The target is a DUF753 domain-containing protein from Bdelloidea.

Target sequence: MCLASASAGWCYQCDSRNPRCGMQIDQTIGIDKTPCNGQCYTYLRKNILYRGCSWEHGFMTAQTTFTAVYEKDGLWLFCDTPLCNSNAAPIMDEILLSILNNP

Starting nanobody, numbered sequentially along the chain: QVQLVESGGGLVQAGGSLRLSCVVSGSVSRVLLLGWYRQAPGKQRELVAAILPSGRLHYVDSVKGRFTISKDNAKKTVYLQMNSLKPEDTADYFCNLIEYRGDRAQVWGQGTQVTVSS

Co-folded model of the target and the binder:
Amino acid sequence: MCLASASAGWCYQCDSRNPRCGMQIDQTIGIDKTPCNGQCYTYLRKNILYRGCSWEHGFMTAQTTFTAVYEKDGLWLFCDTPLCNSNAAPIMDEILLSILNNP
Amino acid sequence: QVQLVESGGGLVQAGGSLRLSCVVSGSVSRVLLLGWYRQAPGKQRELVAAILPSGRLHYVDSVKGRFTISKDNAKKTVYLQMNSLKPEDTADYFCNLIEYRGDRAQVWGQGTQVTVSS
């Protein structure tokens, strides 16, 4: 079995308690970046949006990009180009659609 | 605090059209969802249409192709254009906003009645 290796190179690394790390990262001043040999993620759990590198949370095999994954009590989206995790609107769509479809 | 005021409801013949408006007033932080729900007598409130955070539009199957949701940010107004109305569309229509202010908060308007006669 051959699993595709994905490497974003660099990811934003922050969470939404920093107001610049919210739905969309528009300004990068005060936003950390991390080297990443895996994928970049956005992850929503308990109303905090997290951004970082997939390997820091044990996602060692590539995930389908921009397809929602429910793990660790939250919702994940992954992407594999540099700094691709700037926009969280797609993860919020998936959460809200899930709520709307399963009241 | 945020307030929602719906208008534009009324009585219309089947096949007709109505345009509902929802004016958003007050201070909003981060809007997660703007949408329209409806409630017919004796039934549970159901989603009709929503504008998702990405800008994607979502509709319940029974109104696809007939209803259009839109917004005007300058006027702080959300619209529901309802065409080809059917008696089954008779309901009280409610504007809904979900916002994030450290936790998720949901806001409803008072509703506007739409009655479609056959």

All structures and binding effects described here are predicted by computation, not measured.

## Step 1: Positions 53, 100 and 104

The nanobody's first edits are P to N at position 53, Y to S at position 100 and R to L at position 104. This variant is predicted to bind worse than the starting design, which remains the current lead. In the lead, P53 of CDR2 rests on target helix residues A89, M92, D93 and L96, while Y100 of CDR3 hydrogen-bonds to the backbone of target N47. The variant has no reliable pose, so the cause is unclear.

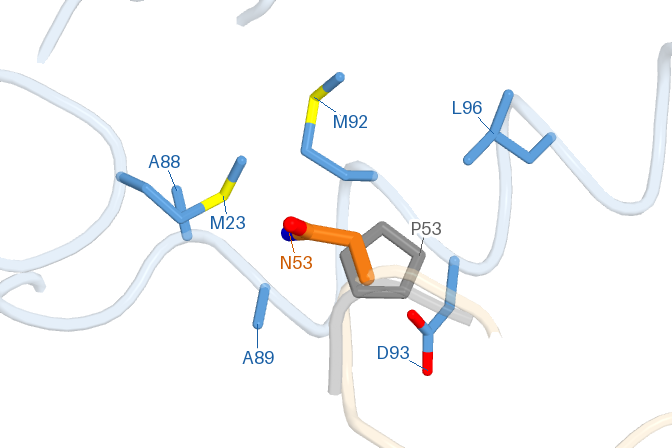
P to N at position 53, overlaid on the earlier pose near target A89, M92, D93 and L96, with the old side chain gray, the new one orange and target residues blue. The close-ups each come from a single predicted structure, whose polar contacts are dashed; some don't hold up in repeat predictions, and the text doesn't count them.

## Step 2: Positions 30, 58 and 104

Changing R to W at position 30, H to M at position 58 and R to W at position 104 leaves predicted binding about the same, and the lead stays. In a shifted pose, W30 of CDR1 keeps arginine's contact with target M23, adds S16, G22 and L49, and hydrogen-bonds to the N47 backbone. The binder's M58 still meets target L97 and its W104 settles against target I99, but framework L47 leaves target L100. More contact does not always improve a prediction.

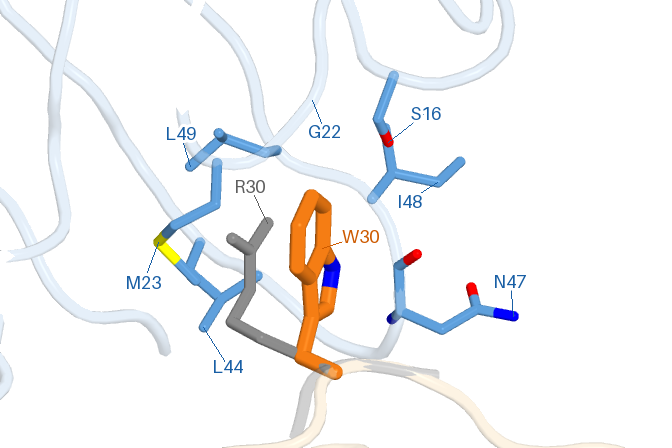
R to W at position 30, with the old binder overlaid on the new pose, near target S16, G22, M23, N47 and L49.

## Step 3: Positions 30 and 101

R to I at position 30 and R to T at position 101 are favored by the calculation, and both carry forward. The pose shifts, and I30 trades target M23 for L44, N47, I48 and L49, a largely hydrophobic strand region that plausibly suits a branched, nonpolar side chain. T101 only grazes target K46, but removing a positive charge near that lysine may also help. The binder's Y100 gains target L44 as well.

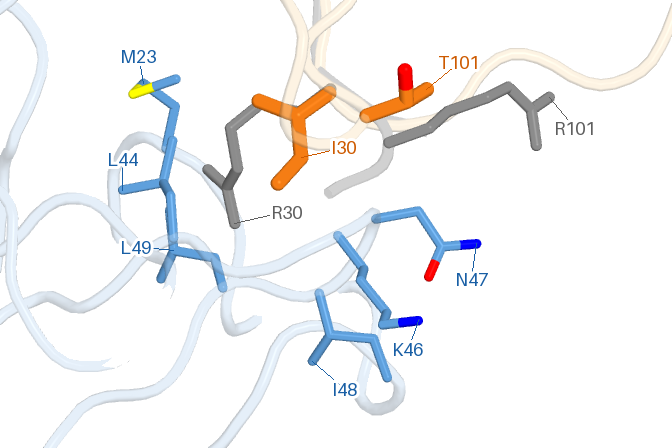
R to I at position 30 and R to T at position 101, with the old binder overlaid on the new pose, near target L44 and K46 to L49.

## Step 4: Positions 29, 104 and 105

With S to D at position 29, R to F at position 104 and A to E at position 105, the design is predicted to bind much better and becomes the current lead. Where R104 merely brushed target I99, F104 nestles among Y70, L75, I95, L96 and I99. Filling this hydrophobic site with an aromatic ring is the likeliest explanation, though the edit is not tested alone. D29 gives up serine's hydrogen bond to the target N47 backbone, and E105 makes no lasting contact.

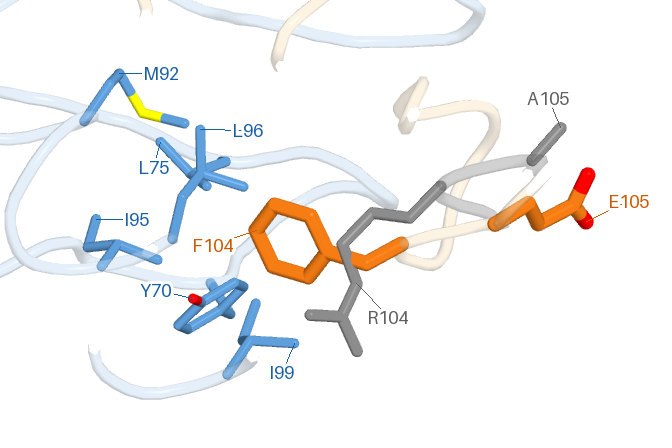
R to F at position 104 and A to E at position 105, with target Y70, L75, I95, L96 and I99.

## Step 5: Positions 30 and 100

The calculation disfavors I to W at position 30 combined with Y to F at position 100, so neither is kept. W30 gains target M23 but lets go of S16 and G22. F100 preserves tyrosine's packing on target L44, G74 and L75 and its backbone hydrogen bond with N47. The bulkier residue at 30 may fit less well, although a cost from losing the tyrosine hydroxyl cannot be excluded.

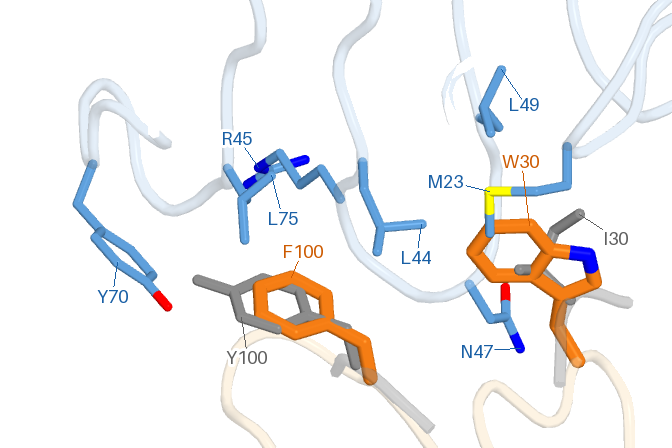
I to W at position 30 and Y to F at position 100, near target M23, L44, N47, L49 and L75.

## Step 6: Positions 32 and 102

L to Y at position 32 and G to T at position 102 are predicted to be very damaging, and the lead is unchanged. The binder's L32 bridges target L44, M92 and L96, whereas Y32 reaches only M23. A larger ring with a polar tip may be hard to accommodate there. T102 moves against target D73, but the binder's E99 loses its hydrogen bond to target N47.

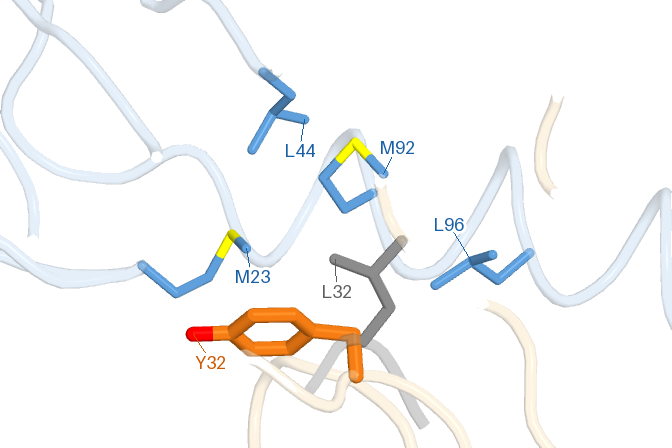
L to Y at position 32, with target M23, L44, M92 and L96.

## Step 7: Positions 53 and 54

Replacing P with G at position 53 and S with G at position 54 is strongly disfavored by the calculation, and both edits are dropped. The packing of P53 against target M23 and the helix dwindles to glancing contact. The hydrogen bonds that S54 makes to target D93, through both backbone and side chain, disappear. Adjacent glycines offer little surface and probably loosen CDR2.

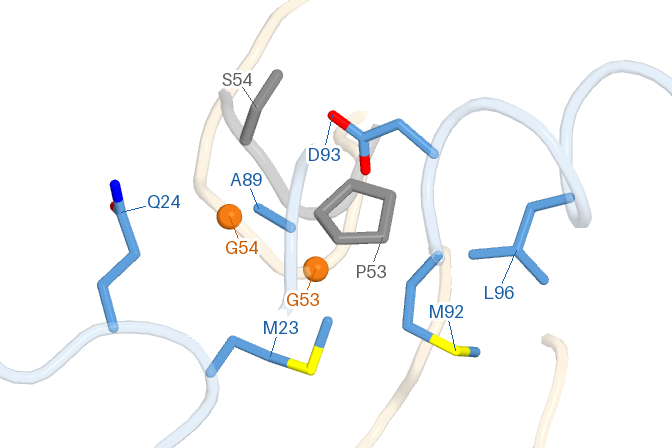
P to G at position 53 and S to G at position 54, near target M23, A89, M92, D93 and L96.

## Step 8: Positions 30, 100 and 101

A variant with I to R at position 30, Y to Q at position 100 and T to W at position 101 is predicted to bind far worse and is set aside. Neither R30 nor Q100 holds on to the target, whereas I30 and Y100 both engage L44 and N47. W101 finds target L49 and M92 instead. Long polar side chains seem poor substitutes on the hydrophobic surface around target L44.

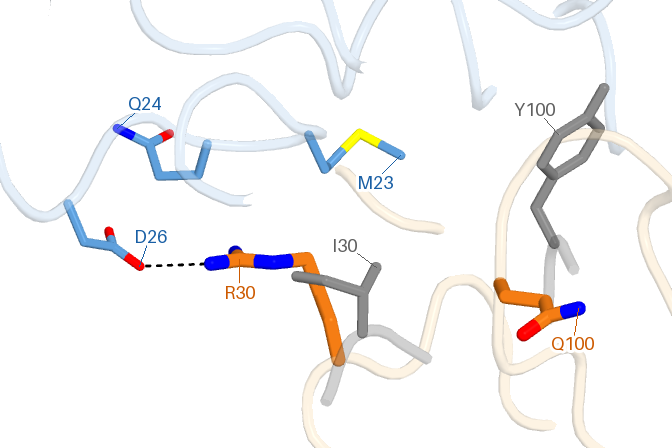
I to R at position 30 and Y to Q at position 100, with the old binder overlaid on the new pose, near target M23, Q24 and D26.

## Step 9: Positions 33, 53 and 104

Next come L to M at position 33, P to A at position 53 and F to I at position 104. The calculation strongly disfavors them, so the lead stands. All the original residues lie against target L96, with L33 also reaching L100 and F104 filling its hydrophobic site. Reshaping them together may undermine the grip on the helix, but no dependable pose emerges to show which edit matters.

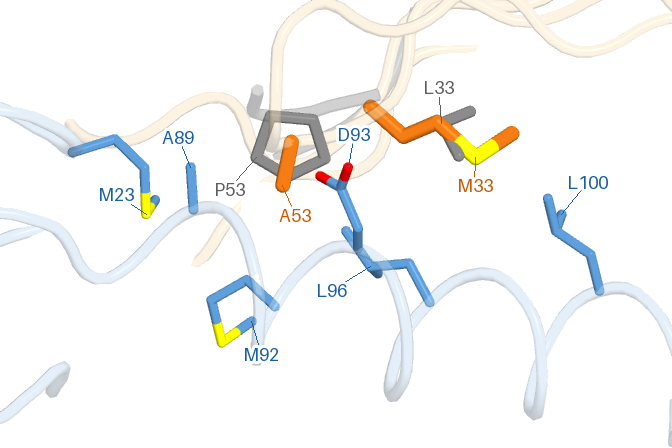
L to M at position 33 and P to A at position 53, overlaid on the earlier pose near target M92, D93, L96 and L100.

## Step 10: Positions 58, 99 and 101

Predicted binding is much worse after H to P at position 58, E to G at position 99 and T to G at position 101, and none is retained. P58 barely reaches target L97, on which histidine rests, and G99 cannot reproduce glutamate's hydrogen bond to target N47. The new glycines may also make CDR3 too flexible. A salt bridge appears between binder R56 and target D93 without rescuing the design.

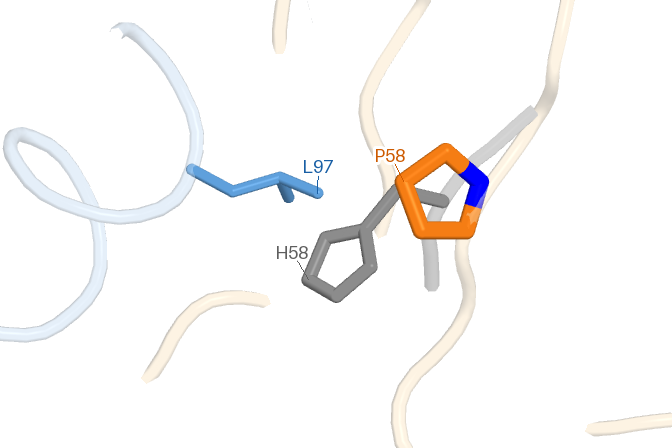
H to P at position 58, beside target L97.

## Step 11: Positions 29, 53 and 103

D to F at position 29, P to A at position 53 and D to N at position 103 are predicted to be tolerated, with no clear gain, so the lead stays. F29 lies against target R17 and hydrogen-bonds to N47 through its backbone, while N103 remains out of contact. A53 loses target M23 and L96 but keeps A89 and M92 and adds a backbone hydrogen bond to D93. Proline thus appears replaceable, which suggests that alanine alone does not explain step 9.

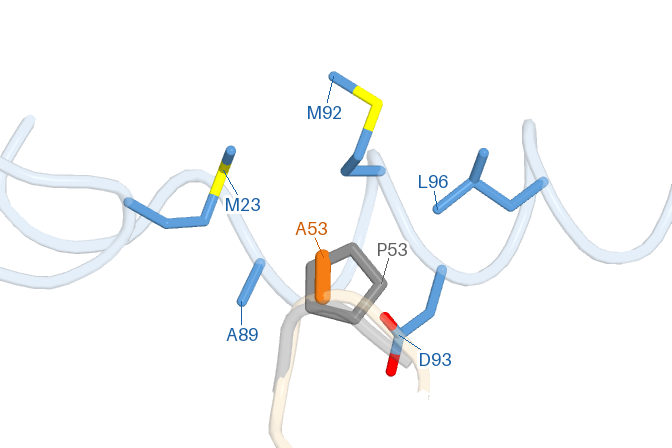
P to A at position 53, with target M23, A89, M92, D93 and L96.

## Step 12: Positions 99 and 104

The pair E to Q at position 99 and F to I at position 104 is predicted to be highly damaging and is discarded. Q99 loses the hydrogen bond to target N47, and I104 has no stable contact with the site lined by target Y70, L75, I95, L96 and I99. Isoleucine is hydrophobic but may lack the reach and flat face of phenylalanine. Step 9 fits that reading, although neither step isolates the edit.

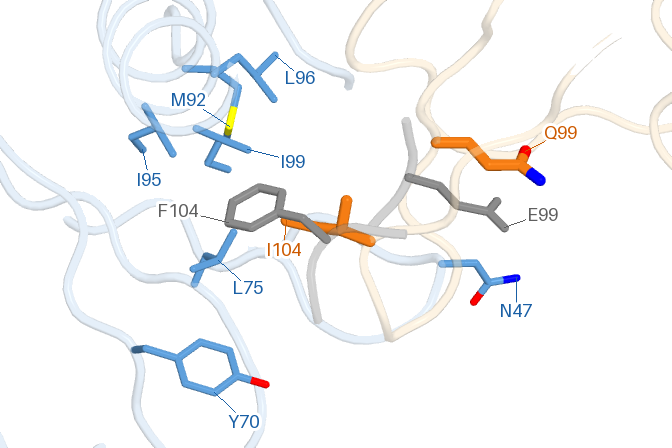
E to Q at position 99 and F to I at position 104, near target N47, Y70, L75, I95, L96 and I99.

## Step 13: Positions 33 and 52

L to I at position 33 together with L to I at position 52 is strongly disfavored by the calculation, leaving the lead in place. The binder's L33 sits on target L96 and L100, and its L52 on target D93 and L97. The variant cannot be placed with confidence. Isoleucine branches closer to the backbone than leucine, which might disturb either the fit to the helix or the nanobody's own packing.

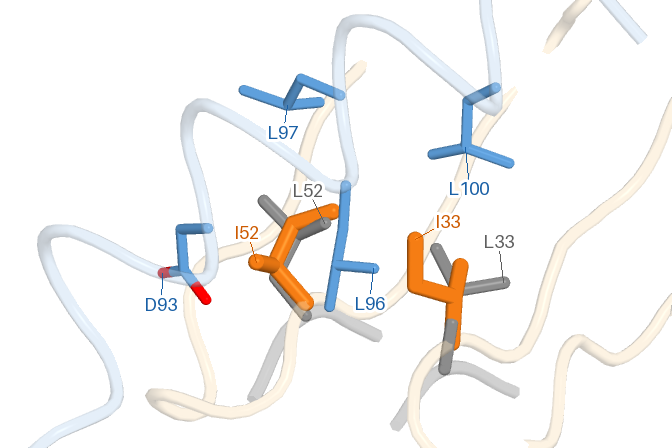
L to I at positions 33 and 52, near target D93, L96, L97 and L100.

## Step 14: Positions 32, 54 and 101

With L to F at position 32, S to T at position 54 and T to I at position 101, the design is predicted to bind worse and is not adopted. F32 keeps leucine's partners and adds target M23, T54 preserves the hydrogen bonds to target D93, and I101 gains a backbone bond with target K46. These contacts do not explain the decline. Losses elsewhere may matter, as binder I30 and E99 stop packing against target N47 and binder P53 leaves target M23.

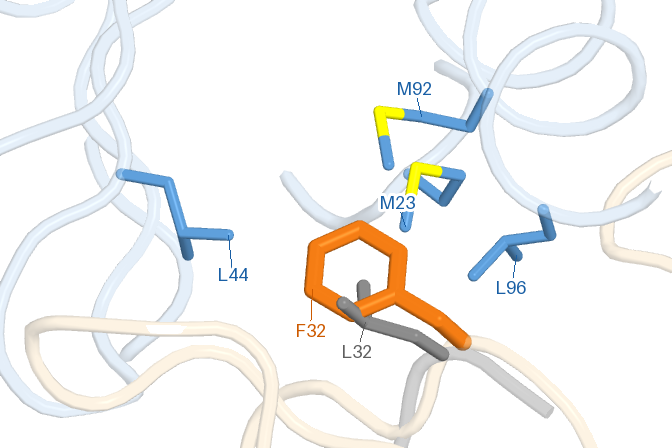
L to F at position 32, with target M23, L44, M92 and L96.

## Step 15: Positions 52, 54 and 100

The calculation strongly disfavors L to I at position 52, S to Y at position 54 and Y to F at position 100, and the lead holds. No trustworthy pose is found. Tyrosine may be too large for the spot where S54 bonds to target D93. Isoleucine at 52 is also suspect, since it appears in step 13, where the pose is likewise unresolved.

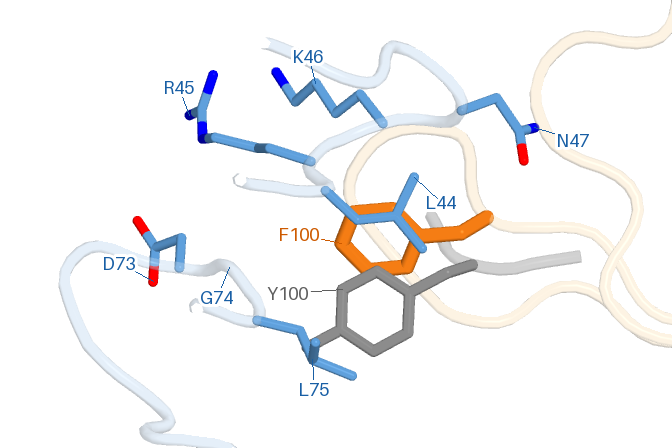
Y to F at position 100, overlaid on the earlier pose near target L44, N47, G74 and L75.

## Step 16: Positions 56, 98 and 101

R to K at position 56, I to L at position 98 and T to R at position 101 are predicted to be roughly neutral and are not carried forward. K56, like arginine, only skims target D93, and L98 eases away from target L96. R101 leans on target N47, while binder F104 loses target I95 and L96. Arginine at 101 looks acceptable here, which points toward position 30 as the main source of the gain in step 3.

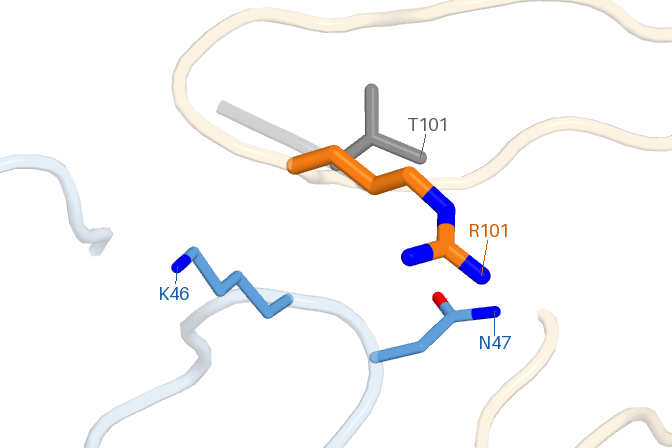
T to R at position 101, beside target K46 and N47.

## Step 17: Positions 56 and 100

Changing R to L at position 56 and Y to W at position 100 is predicted to weaken binding, so the lead is kept. L56 stays at the margin of the interface. W100 retains target L44, G74 and L75 and adds Y70, but exchanges the backbone bond with N47 for bonds to the backbones of L44 and K46. Binder I30 loses target S16 and L49, and binder L32 loses L44, suggesting that the larger ring displaces CDR1.

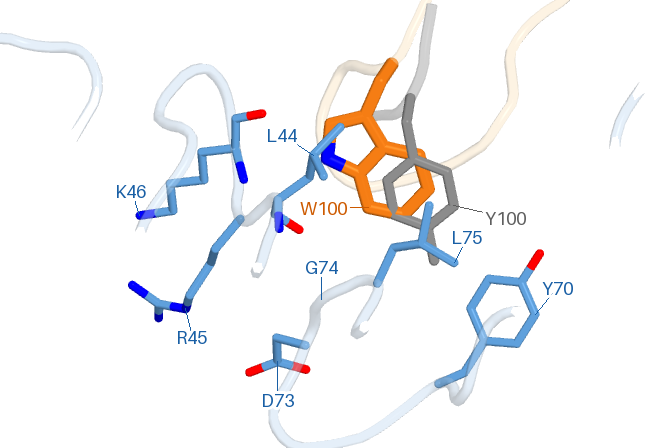
Y to W at position 100, near target L44, K46, Y70, G74 and L75.

## Step 18: Positions 58, 98 and 102

H to E at position 58, I to L at position 98 and G to D at position 102 are predicted to be advantageous, giving a new current lead. The edited residues keep their partners: E58 meets target L97, L98 meets L96, and D102 grazes D73. The gain may be indirect, since binder I30 now bonds through its backbone to target N47, and binder T101 to the backbone of target K46. Binder L32 loses target L44 and L96, however, and no single edit can be credited.

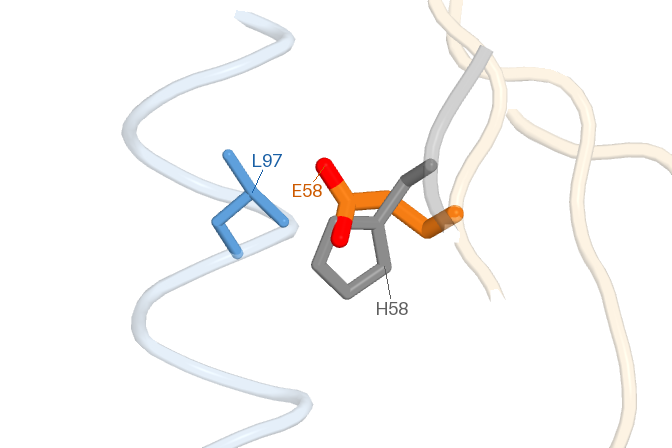
H to E at position 58, beside target L97.

## Step 19: Positions 33, 58 and 100

L to W at position 33, E to D at position 58 and Y to R at position 100 are predicted to bind far worse, and the lead is retained. W33 covers more of the target helix, at L96, L97 and L100, and D58 keeps L97. R100, however, abandons target L44, Y70, G74 and L75 and the backbone bond with N47, resting only on K46. Binder I30 also loses target G22, L44 and N47. As in step 8, losing the aromatic ring at 100 is a plausible cause.

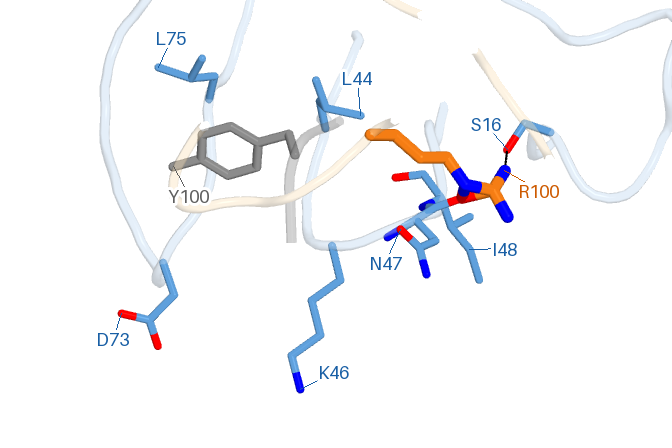
Y to R at position 100, near target L44, K46, N47 and L75.

## What the predictions favor

The best design overall comes from step 18, combines the edits of steps 3, 4 and 18, and is predicted to bind far better than the start, with a confidently modelled interface.

Final sequence: QVQLVESGGGLVQAGGSLRLSCVVSGSVDIVLLLGWYRQAPGKQRELVAAILPSGRLEYVDSVKGRFTISKDNAKKTVYLQMNSLKPEDTADYFCNLLEYTDDFEQVWGQGTQVTVSS

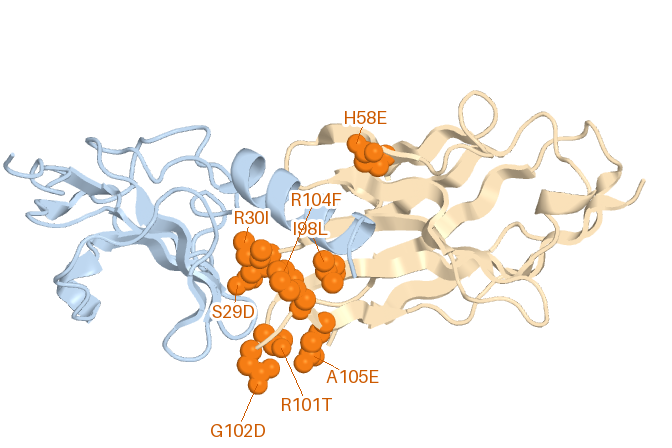
The final complex, with the target pale blue, the binder pale orange and side chains that differ from the start as orange spheres.

The predictions favor a binder that grips both the target's helix, from A89 to L100, and the neighboring strands and loops around L44 and N47. Hydrophobic side chains of the right shape appear central: phenylalanine at binder position 104 against target Y70, L75, L96 and I99, tyrosine at 100 over L44, G74 and L75, and isoleucine at 30 against L44 and L49. Along the helix, the favored designs keep leucines at 32, 33, 47 and 52 and a compact residue at 53, where alanine also seems tolerated.

Polar contacts complete the modelled fit, with binder S54 bonding to target D93, binder E99 to target N47, and the backbones of CDR1 and CDR3 engaging target K46 and N47. Position 101 seems more permissive.

Because edits are tested in groups, the warnings are inferences. The calculation disfavors variants with polar replacements for Y100, isoleucine at 52 or 104, aromatic rings at 32, paired glycines in CDR2, or loss of E99. Extra bulk brings no predicted benefit when it comes at the expense of these established contacts.